Fitting an antibody to a patch of mixed charge and hydrophobic surface

A site that mixes charged and hydrophobic side chains poses an awkward chemical problem. Covering the hydrophobic parts is usually favorable, but it can also strip water from neighboring charges, which then need partners of their own. The UPF0434 protein C7450_105185, from Pseudomonadota, presented such a site, spread over loops, strands and helices.

The target sequence was: MTNEPTSPANPASDEPSVAEGTRVDPKLLEILVCPLTKANLEYDAARQELISRPAKLAYPIRDGIPIMLPEEARSIE

The starting binder was an antibody Fv: VH: QVQLVQSGAEVKKPGASVKVSCKAFGYTSNLHSSHWVRQAPGQGLEWVGWIDLDDGYKRYAQKFQGRVTMTRDTSISTAYMELSRLRSDDTAVYYCARTSDETSYNGLAYWGQGTMVTVSS VL: DIQMTQSPSSVSASVGDRVTIACQASQSISNYLNWYQQRPGKAPQLLIYKASNLQSGVPSRFSGSGSGTDFTLTINSLQPEDFATYYCQQDFAQPATFGGGTKLEIK

A model of the two together, with the target as the first chain:
Amino acid sequence: MTNEPTSPANPASDEPSVAEGTRVDPKLLEILVCPLTKANLEYDAARQELISRPAKLAYPIRDGIPIMLPEEARSIE
Amino acid sequence: QVQLVQSGAEVKKPGASVKVSCKAFGYTSNLHSSHWVRQAPGQGLEWVGWIDLDDGYKRYAQKFQGRVTMTRDTSISTAYMELSRLRSDDTAVYYCARTSDETSYNGLAYWGQGTMVTVSS
Amino acid sequence: DIQMTQSPSSVSASVGDRVTIACQASQSISNYLNWYQQRPGKAPQLLIYKASNLQSGVPSRFSGSGSGTDFTLTINSLQPEDFATYYCQQDFAQPATFGGGTKLEIK
């Protein structure tokens, strides 16, 4: 069993395509807040994450769908 | 204050490869994704791709897929871009640039000085 | 890819003039639109991020507006040092595409 970290899954290879997948709905970026702190989020398009600085969490966006679950988020330290 | 310093100009023949480095100096803790942008003489800006220096997560523009490789060496705060099978239309200035949490991860807040790559036979 | 259309491609203006540069995205990008200034022979510099936020150190005569698909950069009271090429860029989706640029020439 590997002890690989749970940060964003390795994007499979050095050959990722930026044209793949469904893009997040821009209106969601306007309305979503951190489920723990209720604070506004910051959108990191490069990592496809929604950043909650107060919670120190980065919520993933997978195939254009924000996953607003703390247990799925990457810890920011 | 942050400074990005790139490796020097390169002259290459068609079919060769080039590897450009970009080293960050100063307080880098607020810096995030490391992007590469190129500009052919007299032309506009073209995004090539990006890499995260911490975990190596990366994405490339489709047009460069299969010819570009972005890597990093975290011990010296350096990002690299290698472009292979060069052709004359790869002649351009290649810039590294970084996003920052000071601008909410938006915008390329810091830029290197650029590296001219000339491909000629 | 999201296409960014910039207009005009060039403009000549006098010191003190107000100049407006337009940028249009091929689909909604919310407010994830950035503006850059590139002086001849130099790297680009960030002017405005997220449509309307002025980067630190940028003079207040620069302003940005817009959301969705239509965006504007405005330079009030043009100065000689504003001679440069201006680029918009969306960073809502990758590839983070740039507009074609607007060359501003001072008369």

All structures and binding effects described here were computed with a model, and none was measured. Residues are numbered sequentially along each chain, not by an antibody scheme, and binder residues are labelled heavy or light. Each trial made one swap in the parent sequence, meaning the best design up to that point.

The first trial, heavy D55→E in CDR-H2, made predicted binding much weaker. The aspartate had formed a salt bridge with target R47, as had heavy D52, and the glutamate variant could not be placed reliably. Glutamate keeps the charge but adds a methylene, so reach may have mattered as well as charge.

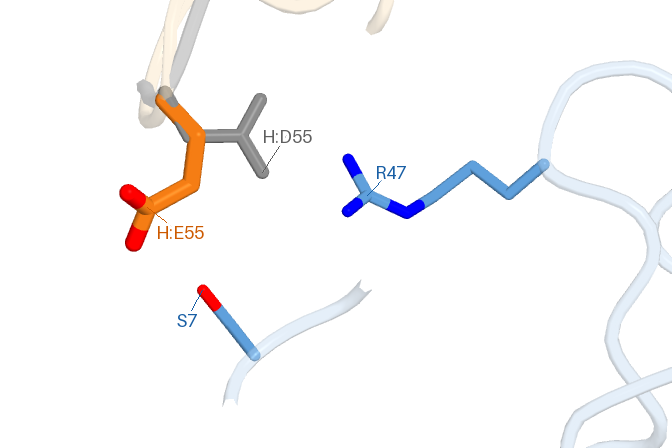
Heavy D55→E is laid onto the earlier pose, with the old side chain gray, the new one orange, and target S7 and R47 blue. These views use one predicted model apiece and draw its polar contacts as dashes; a bond that most other predictions lack is treated as absent in the text.

Light S30→Y, in CDR-L1, left predicted affinity about the same. Serine had hydrogen-bonded to target E30, whereas tyrosine rested against target L29 and E30. It looked like an even exchange of a polar contact for packing, and serine stayed.

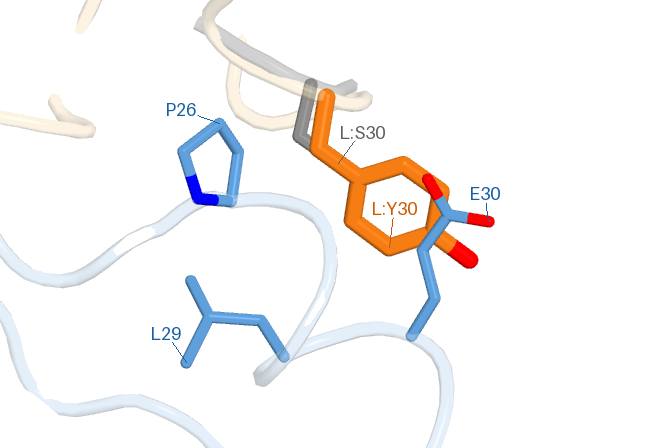
Light S30→Y is shown beside target P26, L29 and E30.

With light F92→N in CDR-L3, predicted affinity decreased sharply. Phenylalanine had nestled among target V24, P26, L29 and Y43, with a backbone hydrogen bond to that tyrosine. The variant had no dependable binding pose, and a small polar amide was probably a poor cover for so hydrophobic a patch.

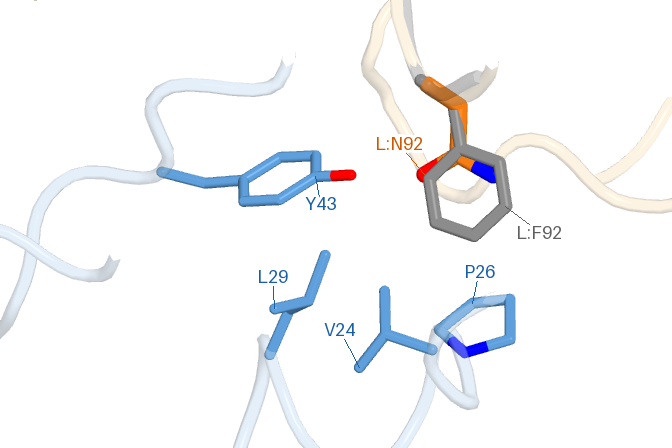
Light F92→N is overlaid on the earlier pose, among target V24, P26, L29 and Y43.

Heavy N106→Y, in CDR-H3, was expected to hurt. Asparagine had only grazed target Y43, and the variant's placement was uncertain. The ring may have been too bulky, though the contacts did not establish that.

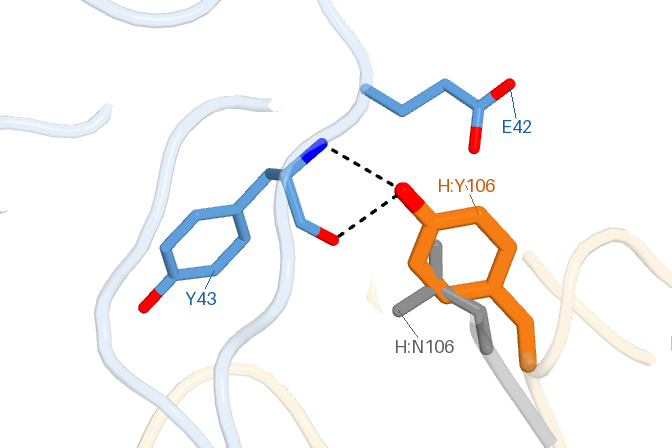
Heavy N106→Y appears with target E42 and Y43.

Next door, heavy Y105→R had a strongly negative predicted effect. Tyrosine had lain across target E42, D44 and I51. Arginine might seem a natural partner for two acids, yet it yielded no trustworthy pose, suggesting that the ring's fit mattered more than an opposite charge.

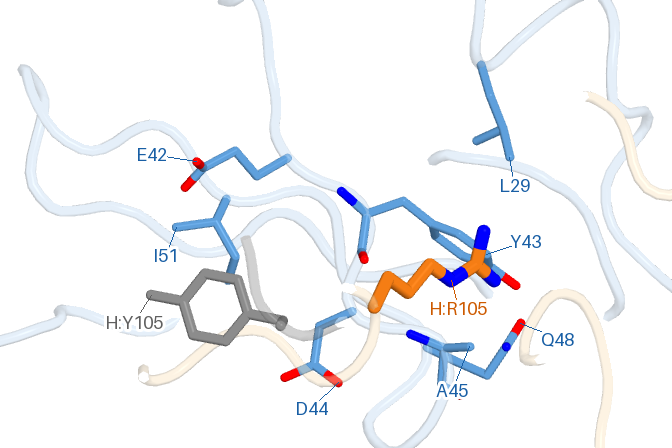
Heavy Y105→R is laid onto the earlier pose, near target residues including E42, D44 and I51.

Heavy D55→S was expected to give a weaker binder. Serine could not replace the salt bridge to target R47, and the modelled complex was too uncertain to read. Taken with the glutamate trial, this pointed to a need for both aspartate's charge and its length.

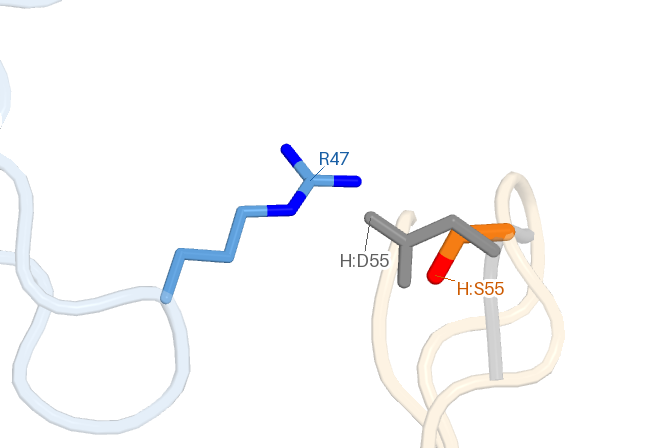
Heavy D55→S is shown with target R47.

Light Q55→H, in CDR-L2, increased predicted affinity. Neither side chain held a steady contact with the target. Elsewhere, heavy Y57 gained packing against target R47, and light Q94 against target A46. Meanwhile heavy D101 lost its backbone hydrogen bond to target R53, and heavy S104 its packing against target E42. The benefit was presumably indirect, since these mixed changes did not clearly explain it. Light H55 became part of the parent sequence.

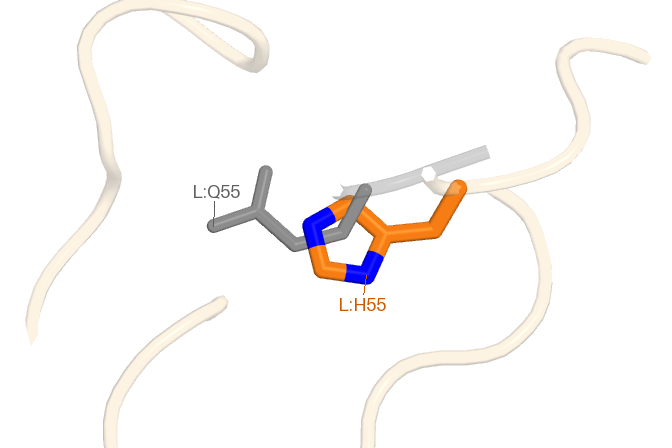
Light Q55→H is shown with no target residue close enough to draw.

Heavy Y57→W, in CDR-H2, made little difference to predicted binding. Tryptophan kept the contact with target R47 and added packing and a hydrogen bond to target N10, which also gained a backbone hydrogen bond from heavy K58. Light Q27 regained a hydrogen bond to target R23 that the starting design had made. Extra contacts alone did not make a better design, and the swap was dropped.

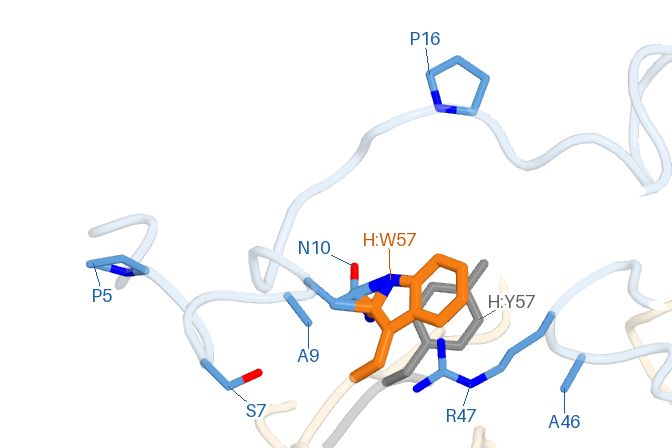
Heavy Y57→W appears among target residues including N10, P16, A46 and R47.

The predicted effect of heavy L31→D, in CDR-H1, was roughly neutral. Leucine had brushed target R53, but aspartate formed no lasting contact, despite the opposite charge nearby.

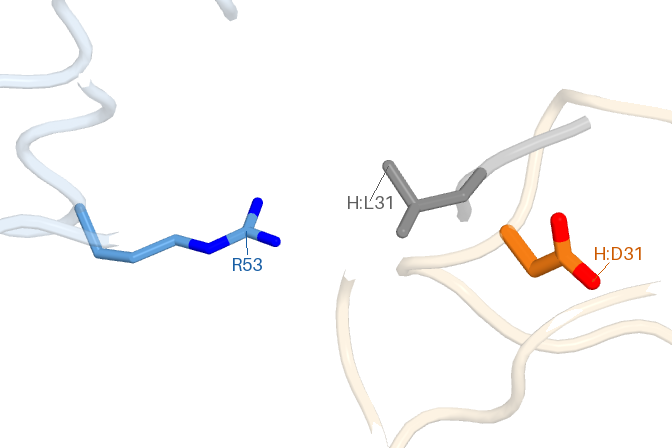
Heavy L31→D is shown with target R53.

Light S30→Y, repeated in the new parent sequence, again left predicted affinity essentially unchanged. Here serine had touched target P26 as well as hydrogen-bonding to target E30. Tyrosine gave up the bond and leaned on target P26, L29 and E30, apparently another even trade.

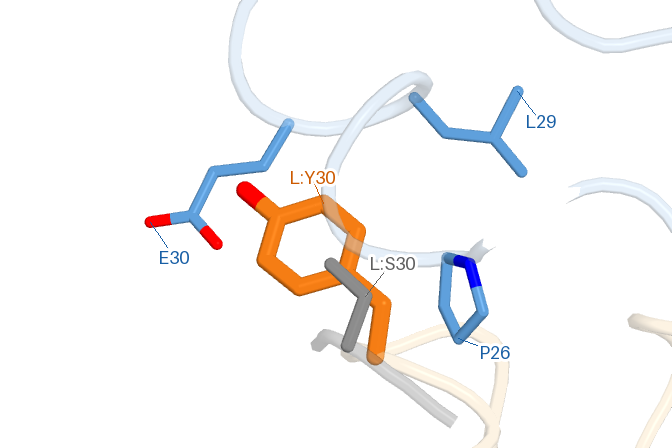
Light S30→Y appears alongside target P26, L29 and E30.

Light D91→M, in CDR-L3, was expected neither to help nor to hurt. Aspartate had scarcely reached target A45, and methionine only skimmed target Y43 and A45. Removing the charge did not seem to be enough for a gain, and the parent sequence stood.

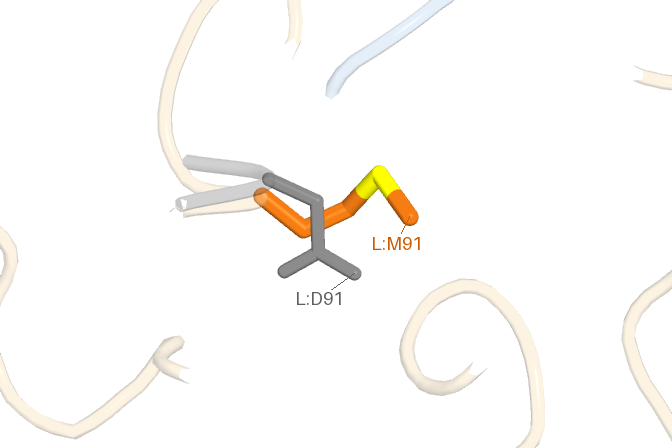
Light D91→M is shown with no target residue near enough to include.

Predicted binding was weaker with heavy Y105→W. In the parent sequence, tyrosine had covered target E42, Y43, D44 and I51 and hydrogen-bonded to target R53. Tryptophan covered the same residues but bonded to target E42 instead. The changed partner or the larger ring may have been responsible, so being aromatic did not suffice.

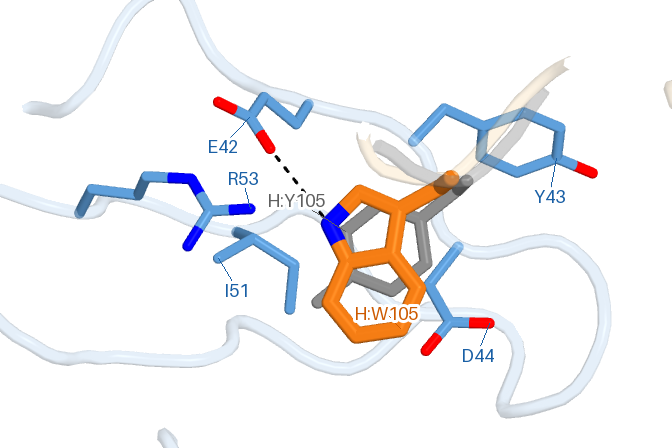
Heavy Y105→W is drawn with target E42, Y43, D44, I51 and R53.

Heavy L31→E hardly moved predicted affinity. Leucine's glancing contact with target R53 disappeared, and the longer acid found no steady partner either. This position seemed to contribute little, and leucine remained.

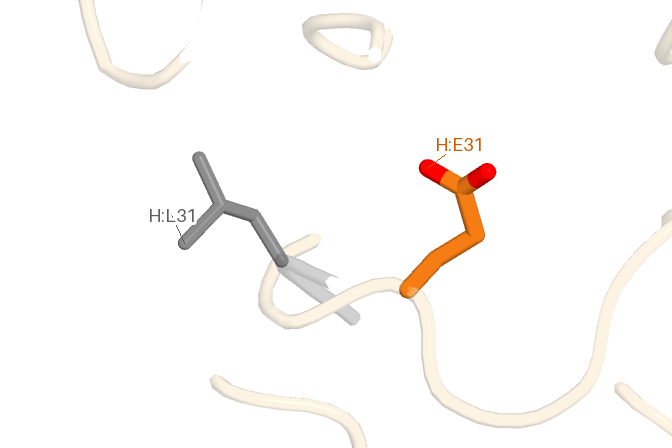
Heavy L31→E is shown with the old binder laid onto the new pose and no target residue close enough to draw.

Heavy Y105→G was expected to give a far weaker binder. Without a side chain, the position lost its packing across target E42, Y43, D44 and I51 and its hydrogen bond to target R53. Glycine may also have loosened the loop. Alongside arginine and tryptophan, it suggested a rather specific fit for tyrosine.

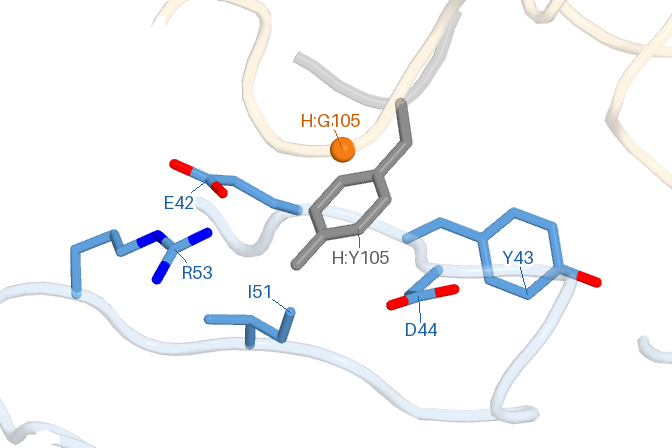
Heavy Y105→G appears with target E42, Y43, D44, I51 and R53.

After heavy K58→M in CDR-H2, predicted binding was much as before. Lysine had rested on target P16, while methionine met target D14 in a shifted pose. The positive charge appeared dispensable, but the swap offered no advantage and was not kept.

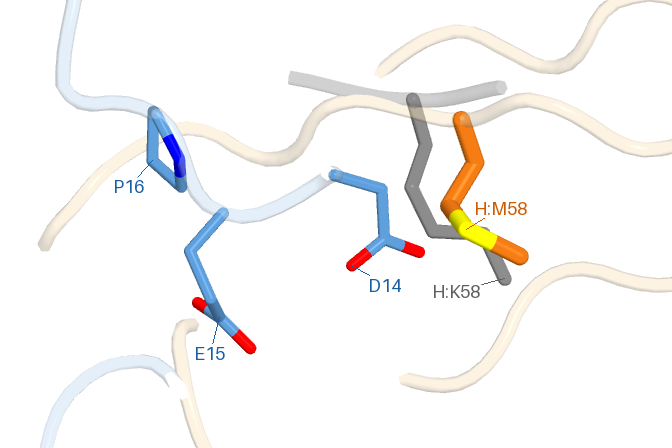
Heavy K58→M is shown beside target D14, E15 and P16.

Light D91→F made predicted binding stronger. Where aspartate had made only faint contact with target A45, phenylalanine packed against both target A45 and A46. Alanines offer small nonpolar surfaces, and a rigid ring plausibly covered them better than flexible methionine had. Elsewhere, heavy D101 gained packing and a backbone hydrogen bond to target R53, while light S30 lost its bond to target E30. The bond from light Q27 to target R23 also returned, but it had done so in several variants that were no better, making it an unlikely explanation. Light F91 joined the parent sequence.

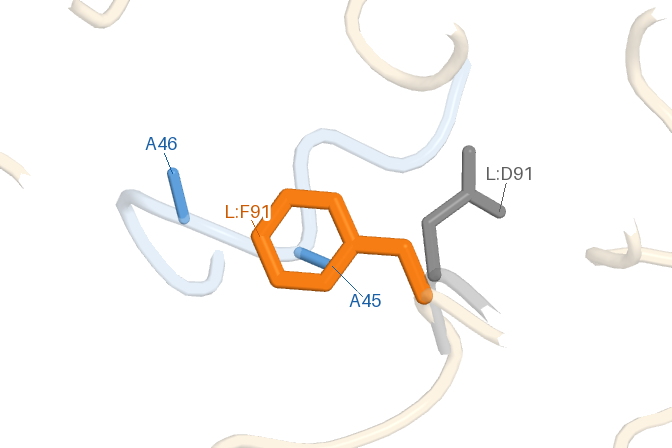
Light D91→F is drawn with target A45 and A46.

Light F92→L caused a large decrease in predicted affinity. Leucine kept the packing against target P26 and Y43 and the backbone hydrogen bond, but no longer reached target V24 or L29. Light F91 also lost its contacts with target A45 and A46, and light Q94 its hydrogen bond to the backbone of target A45. The ring therefore seemed both to fill its own patch and to support the rest of CDR-L3, and it was retained.

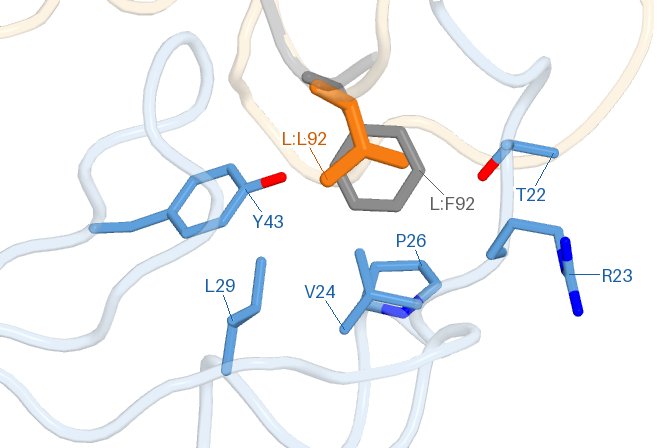
Light F92→L appears among target T22, R23, V24, P26, L29 and Y43.

The best design overall carried light Q55→H and light D91→F. It was expected to be a much stronger binder than the start, although its predicted interface was only moderately confident.

Its sequence was: VH: QVQLVQSGAEVKKPGASVKVSCKAFGYTSNLHSSHWVRQAPGQGLEWVGWIDLDDGYKRYAQKFQGRVTMTRDTSISTAYMELSRLRSDDTAVYYCARTSDETSYNGLAYWGQGTMVTVSS VL: DIQMTQSPSSVSASVGDRVTIACQASQSISNYLNWYQQRPGKAPQLLIYKASNLHSGVPSRFSGSGSGTDFTLTINSLQPEDFATYYCQQFFAQPATFGGGTKLEIK

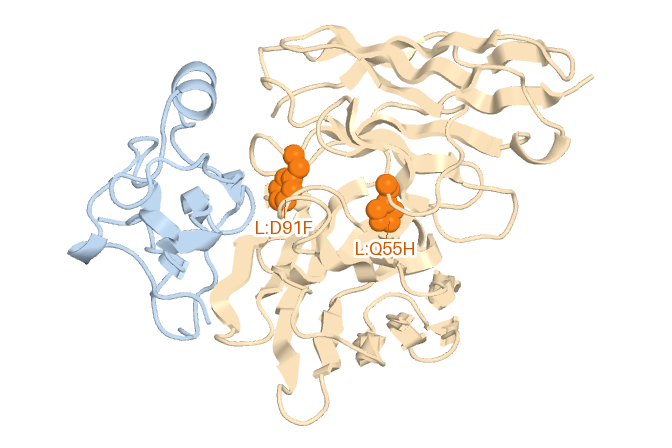
The whole final complex is shown with the target pale blue, the binder pale orange, and the side chains that differ from the start as orange spheres.

For this target, the predictions favored closely fitted side chains at three anchors: phenylalanine at light 92 against target V24, P26, L29 and Y43; tyrosine at heavy 105 across target E42, D44 and I51; and aspartate at heavy 55, sharing target R47 with heavy D52. They also favored a phenyl ring at light 91 over target A45 and A46 and, for unclear reasons, histidine at light 55. Light 30 and heavy 31, 57 and 58 tolerated the swaps tried without benefiting. The changes to avoid were a bulky tyrosine at heavy 106 and replacements at the anchors, where even the close relatives leucine, tryptophan and glutamate, respectively, lowered predicted affinity.